The target was pyridoxamine 5'-phosphate oxidase from Vibrionaceae.

Target sequence: MLAWRVDNKVYVHGAKNSRLIRALKSGQKTCLTFTLFDGWVLARSAFHHSAHYRSAVVFGQFETLDDNREKDRVLNYFIEHIAPGRTEHVRLSNQKELTATEVLAIELTEASVKIGRHGVNDDKEDLDIPVWAGILPYRTVIGPLEPCADLAECIDTPDYSEAYGDRWATK

Starting binder: GYTLEQDEDERVLTVYDEDGNIVLIHMYPFPDGVSAELVQDEDGDWWLNVYHEGVLYRSLLVRDDQ

Predicted complex (target, then binder):
């Protein structure tokens, strides 16, 4: 399920007619969580192994977007976030495509963030144990663009790197 | 009780109550290697334990209908 933020809302788009999407359309209260895993804390004792992470929790209820103009706006916002300038070059969605697309929104009025960035926290009696301790970082990086097999040879590779400096990639 | 569904294509775990209402949605960034289980602690509370490559990285309290 894709999720992206626009202003004070998180928008989601998922498989049409899925059990999850149908249940979200009911407007019931729910809890949405996001977690990015940033690594492992390796301690001298098994008990003190821990993790680095970034987590967000949103409480509330989803609202279904019925207006195709609003769907178009937030879907194009997503495209511009991942690849700035791209909406000026692609064929934008037509009315049939927008009507077939399910987009839902949840307000960020009840949200919290939790971040784990601590170091190794061994008990003092374990500091003499001769085993490596430290951080095993888990890093997500953006790779070079890979053209599709049917791309015409005259099409130059675009540059979207500005969107992925410190803003989008985990480094 | 609660039921757990995992949609690997959508990268989402969903916990439903016995009436089919959503209690908890957990979205994860990993393309594969995610598993999860519902467990009950000594106090009778239910937890969603989420693993990546067999390593527990998240425990989420499953609450009753609110």
């Amino acid at each position: 399920m894709l999720a992206w933020r626009v202003d004070n809302k998180v928008y989601v788009h998922g498989a049409k007619n899925s059990r999850l999407i149908r249940a979200l359309k009911s407007g019931q209260k729910t809890c949405l969580t996001f977690t990015l895993f940033d690594g492992w804390v390796l301690a001298r004792s098994a008990f003190h192994h821990s993790a680095h992470y970034r987590s967000a929790v949103v409480f509330g209820q989803f609202e279904t977007l019925d207006d195709n103009r609003e769907k178009d706006r937030v879907l194009n916002y997503f495209i511009e976030h991942i690849a700035p300038g791209r909406t000026e070059h692609v064929r934008l969605s037509n009315q049939k495509e927008l009507t077939a697309t399910e987009v839902l929104a949840i307000e960020l009025t009840e949200a919290s963030v939790k971040i784990g960035r601590h170091g190794v926290n061994d008990d003092k009696e374990d500091l003499d144990i001769p085993v490596w301790a430290g951080i095993l970082p888990y890093r997500t990086v953006i790779g070079p663009l890979e053209p599709c097999a049917d791309l015409a040879e005259c099409i130059d590779t675009p540059d979207y790197s500005e969107a992925y400096g410190d803003r989008w990639a985990t480094k | 009780g609660y039921t757990l569904e995992q949609d690997e294509d959508e990268r989402v775990l969903t916990v439903y109550d016995e009436d089919g209402n959503i209690v908890l949605i957990h979205m994860y960034p990993f393309p594969d290697g995610v598993s999860a289980e519902l467990v009950q602690d000594e106090d009778g509370d239910w937890w969603l334990n989420v693993y990546h490559e067999g390593v527990l990285y998240r425990s989420l309290l499953v609450r009753d209908d609110q």

All structures and binding effects here were computational predictions, with no experimental measurements behind them.

The first candidate, E5A+Y57M, was a predicted loss. It removed a charge from the binder's first strand and an aromatic ring from its sixth. Neither version could be placed reliably on the target, so contacts offered no explanation.

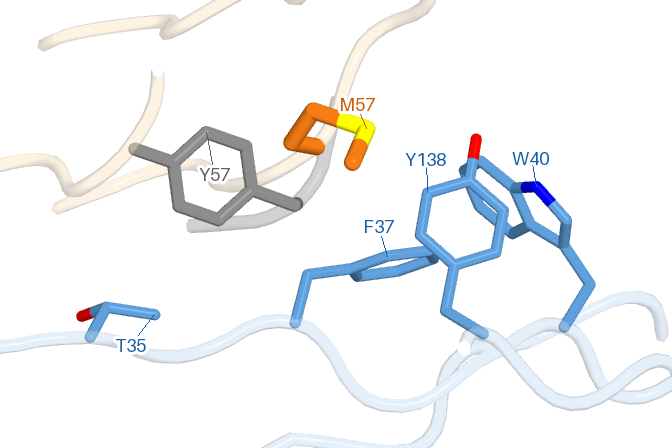
Y57M near target T35, F37, W40 and Y138, with the old side chain gray, the new one orange and target residues blue. Only one of the repeated predictions is pictured each time, with dashes for its possible hydrogen bonds; the text counts only contacts that most of the models share.

Y16A+L24I+R58M+L60F left predicted binding about the same. Binder M58 lay against target T35 and Y53, F60 met target T33, and I24 grazed target T30 and C31. These contacts brought no clear advantage, and the starting binder remained the parent sequence.

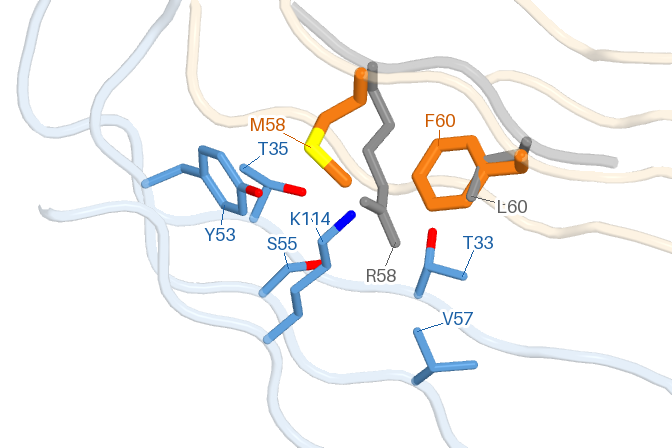
R58M and L60F with target T33, T35, Y53, S55, V57 and K114.

The predicted effect of L24Q+P29G+L60E was negative. Two strand leucines became polar and a rigid loop proline became flexible. Any of these might have mattered, but the binding mode stayed uncertain.

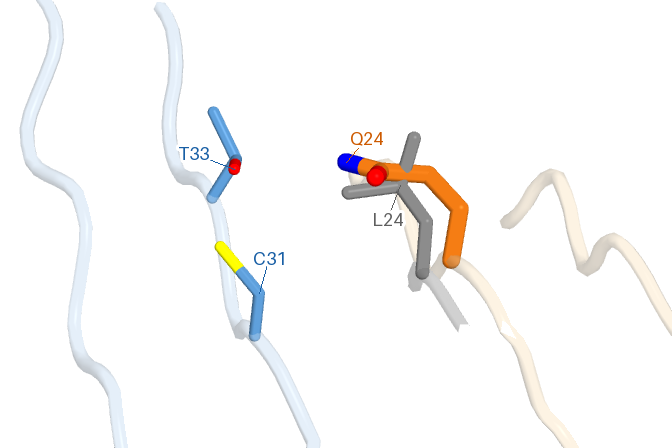
L24Q beside target C31 and T33.

P29K+Y57D was also predicted to bind more weakly. It put charges in a loop and the sixth strand, again without a dependable pose to interpret.

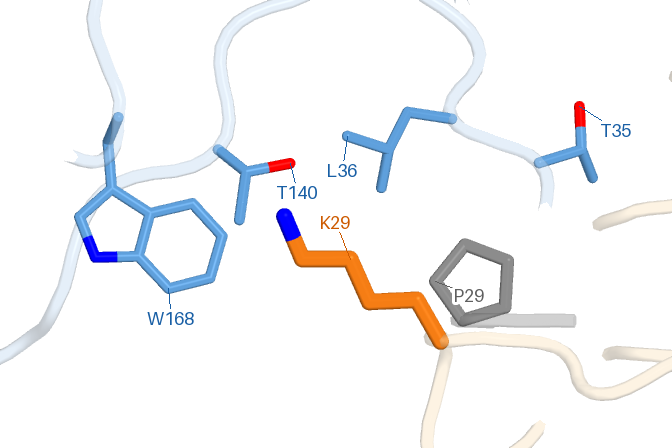
P29K near target T35, L36, T140 and W168.

H26N+L60F+Q66N was predicted to be harmless. Binder N26 hydrogen-bonded to target T33, F60 rested against target T33 and V57, and N66 reached target F59. With no clear gain, the edits were dropped.

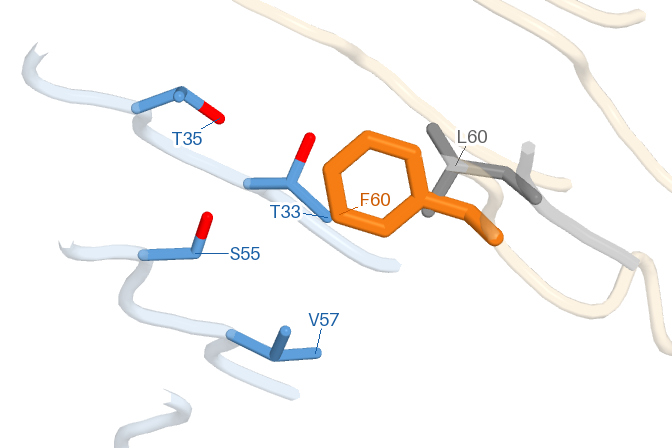
L60F with target T33, T35, S55 and V57.

E10N+L24F made little predicted difference. Removing a loop charge and enlarging a strand residue left the binder's placement unresolved.

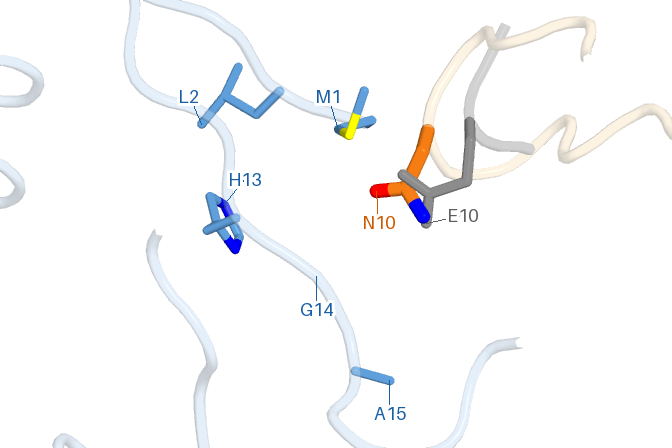
E10N near target M1, L2, H13, G14 and A15.

I22V+H52F+Q66N brought a predicted gain and became the parent sequence. The binder now had a credible pose, with V22 against target L20 and L24 and its backbone hydrogen-bonded to target T30. Binder F52 brushed target Y138, while N66 found no stable partner. Valine plausibly suited the leucine patch, though no edit could be credited alone.

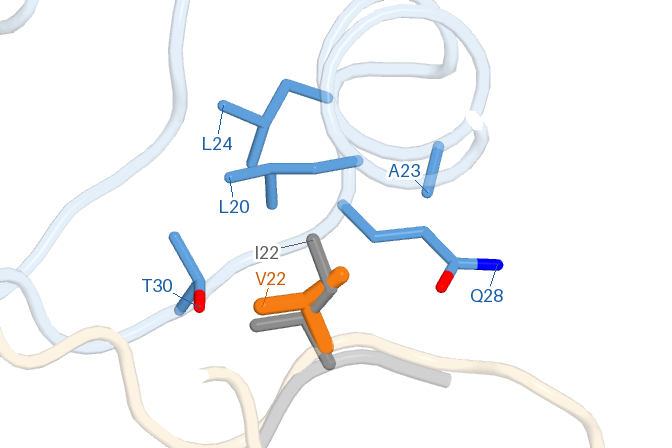
I22V among target L20, A23, L24, Q28 and T30.

L60I, in the sixth strand, was predicted to bind more tightly and was kept. The binder's leucine had sat against target T33, whereas isoleucine only skimmed it, so contacts did not explain the gain. Isoleucine's preference for β-strands may have helped.

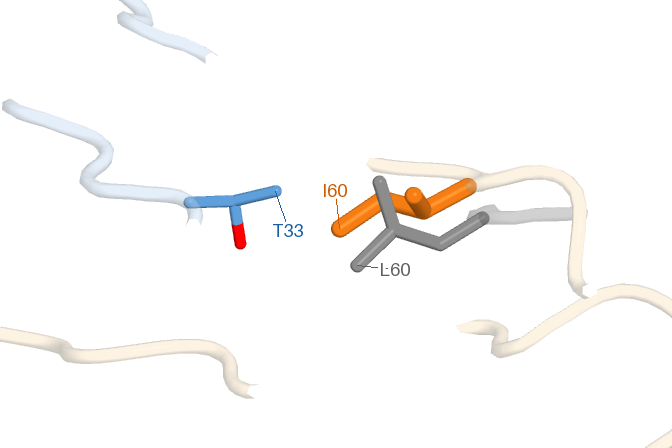
L60I beside target T33.

Q6F+E8R+F52Y+R58K was predicted to be harmful. Binder R58 had been near the similarly charged target K114, and K58 instead hydrogen-bonded to target S55. Binder position 52 traded a light touch on target W40 for one on Y138, while positions 6 and 8 stayed out of steady contact. Even with a new backbone hydrogen bond between binder M27 and target T35, the result was a loss that the contacts did not account for.

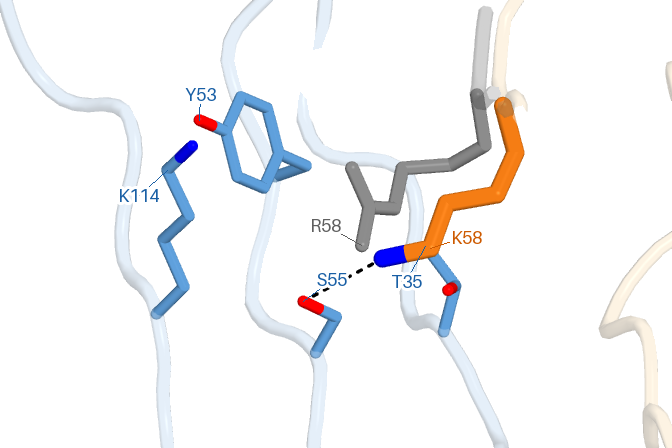
R58K with target T35, Y53, S55 and K114.

For I60F+N66M the predicted effect was positive, and both edits were carried forward. Binder F60 restored firm contact with target T33, while M66 had no lasting partner. Elsewhere, binder F52 settled against target F37 and W40, and binder L24 lost its packing with target C31. Better aromatic packing was a possible reason for the gain.

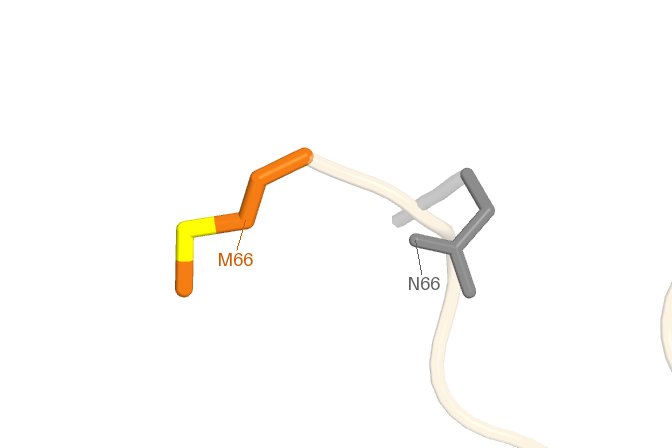
N66M, with the old binder laid onto the new pose and no target residue close enough to draw.

D17N+F30D+P31R+M66N produced a large predicted gain and became the parent sequence. In the loop after the binder's third strand, F30 had leaned on target F37. Its replacement, D30, lay against target L36 and hydrogen-bonded to the F37 backbone. Where proline had made no steady contact, R31 reached target F37 and Y138 and hydrogen-bonded to the F37 backbone and T140. Arginine can lie along aromatic rings while donating hydrogen bonds, which probably suited this patch.

The restored binder N66 also engaged target Q28 and K29, while N17 had no steady partner. Binder P29, Y57 and F60 gained contacts with target L36, F37 and V57, respectively. The loop looked important, but its edits were not tested separately.

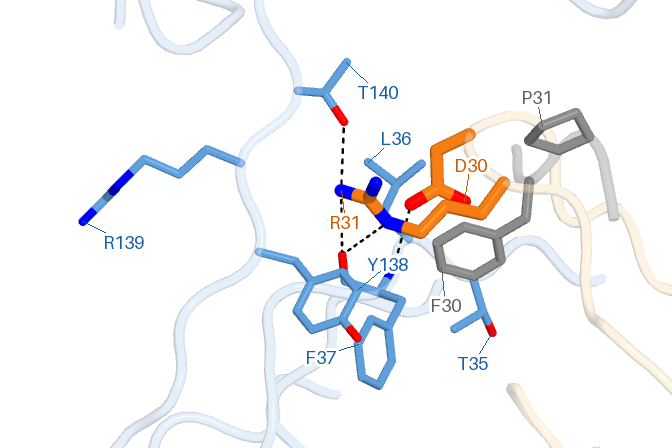
F30D and P31R with target T35, L36, F37, Y138, R139 and T140, the old binder laid onto the new pose.

Q6I+L24A+N49A was predicted to bind far more weakly. Binder positions 6 and 49 had no steady contacts before or after. Binder L24 had lightly touched target T30, C31 and T33, but alanine only grazed target V113. Neighboring binder I25 and H26 lost their hydrogen bonds to target T33, suggesting that the third strand had slipped.

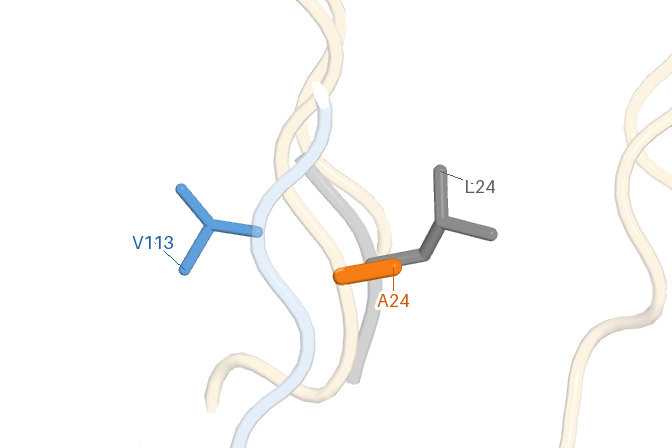
L24A near target V113, with the old binder laid onto the new pose.

E5P+V12S+Y16F+I25E gave a large predicted loss, and the pose became unreliable. Binder E5 had formed a salt bridge with target R19, V12 had contacted target M1, and Y16 had hydrogen-bonded to the target L20 backbone. Binder I25 had nestled among target L20, L24, L32 and F62 while its backbone paired with target C31 and T33. A charge in that greasy site was a likely liability, though the other edits could have contributed.

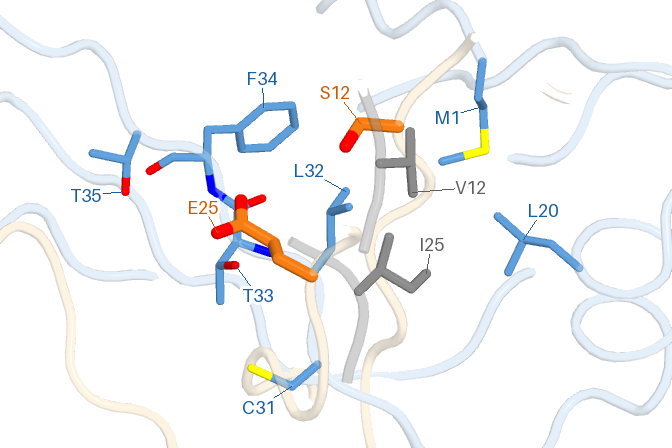
I25E and V12S near target M1, L20 and C31 through T35, with the variant laid onto the earlier design's pose.

The predicted effect of L24F+Y57N+F60M was strongly negative. Binder F24 made fuller contact with target C31 and T33 than leucine had. However, binder Y57 had covered target T35, F37 and A51, and asparagine retained only F37. Binder M60 just skimmed target T33 and no longer reached V57, and binder V23 lost its backbone bond to target C31. Reduced coverage of the target's sheet may have outweighed the added contact.

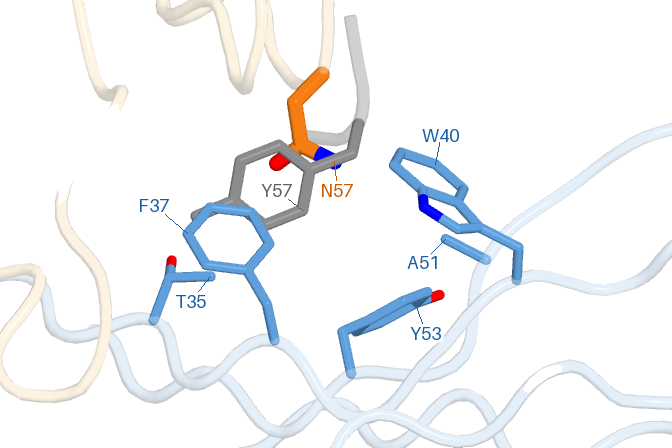
Y57N with target T35, F37, W40, A51 and Y53.

L24A alone caused a large predicted loss. Alanine still brushed target T30 and C31, losing only a faint touch on T33, which hardly explained the size of the effect. The binder's leucine may have supported its own third strand in a way that tiny alanine could not.

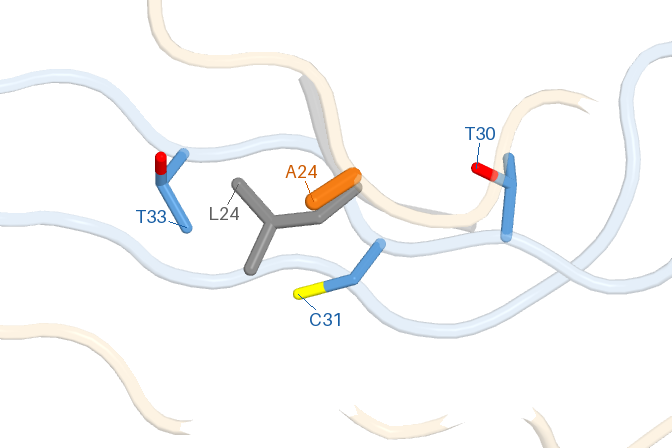
L24A beside target T30, C31 and T33.

L13H+E53R was predicted to be helpful and became the parent sequence. Neither binder position had held a steady contact, but the long loop side chain of R53 now hydrogen-bonded to target Y138, while H13 stayed uninvolved. Binder H26 switched its hydrogen bond from target T33 to T35, binder Y57 also bonded to T35, and binder L24 pressed closer to T33. Some peripheral contacts faded. Arginine was the more obvious contributor, though it was not isolated.

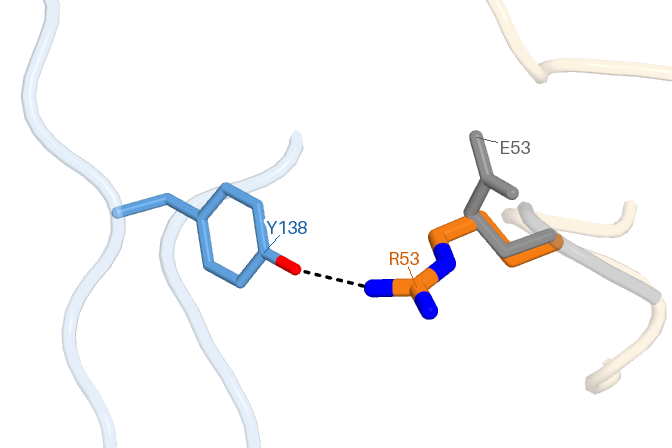
E53R beside target Y138.

I25V+M27Q+D30F was predicted to be very harmful, leaving no trustworthy pose. Binder I25 and M27 had paired with the target's strand while filling a nonpolar surface, with M27 against target M1, A3, L32 and F34. Shortening one and making the other polar probably weakened that fit. Phenylalanine also removed the binder carboxylate that had been available to bond to the target F37 backbone.

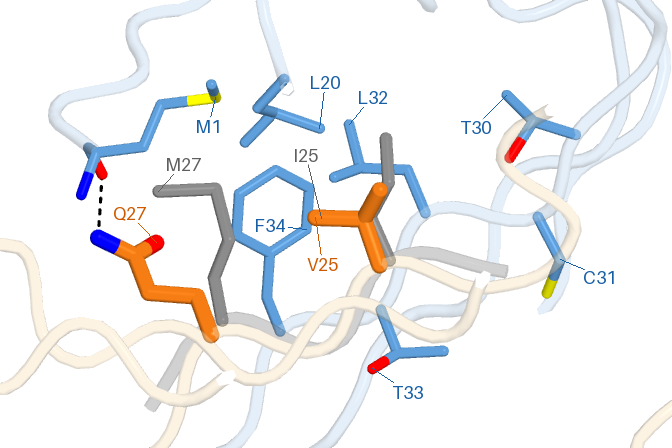
I25V and M27Q near target M1, L20 and T30 through F34.

V12Q+F52M+R58S left predicted binding essentially unchanged and was not adopted. Binder Q12 hydrogen-bonded to the target M1 backbone, which valine could not do with its side chain. Binder M52 kept target F37 and W40 but lost Y138. Binder S58 gave up arginine's packing and its hydrogen bond to target S55, but also removed the positive charge near target K114. These changes may have offset one another.

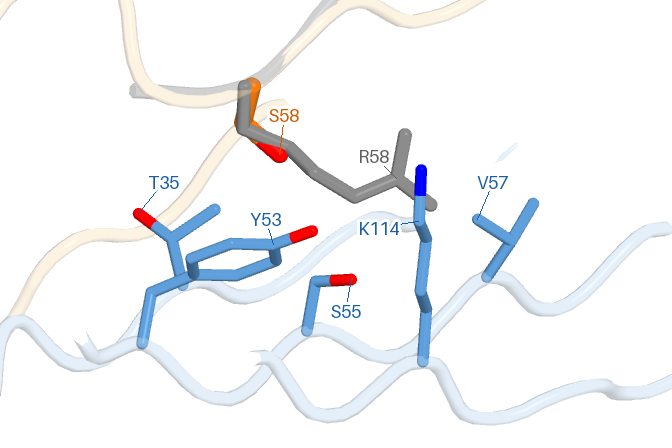
R58S with target T35, Y53, S55, V57 and K114.

The best design overall was therefore the one reached with L13H+E53R. It had a confidently modelled interface and was predicted to bind far more tightly than the start, carrying L13H+D17N+I22V+F30D+P31R+H52F+E53R+L60F+Q66N.

Final binder: GYTLEQDEDERVHTVYNEDGNVVLIHMYPDRDGVSAELVQDEDGDWWLNVYFRGVLYRSFLVRDDN

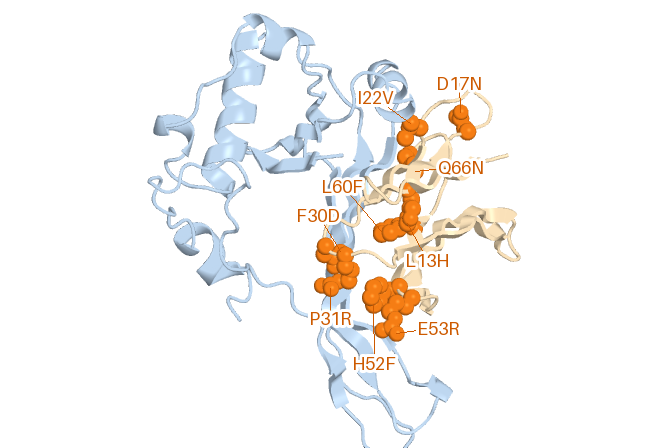
The final complex, with the target pale blue, the binder pale orange and side chains that differ from the start shown as orange spheres.

The predictions favored a binder that extended the target's β-sheet, pairing the backbones of binder V23, I25 and M27 with target C31, T33 and T35. Nonpolar side chains at binder positions 22, 25 and 27 suited the patch around target L20, L24, L32 and F34. Aromatic binder residues Y57 and F60 covered target T33, T35, F37 and V57, while binder position 52 appeared to accept phenylalanine or methionine against target F37 and W40. In the binder's loops, the favored designs offered hydrogen-bonding side chains, with D30 reaching the target F37 backbone and R31 and R53 reaching target T140 and Y138.

The clearest thing to avoid was alanine at binder position 24, where leucine was favored despite its modest contacts. On the weaker evidence of combined edits, the predictions also argued against polar or smaller residues at binder positions 25 and 27, and against giving up the aromatic ring at 57.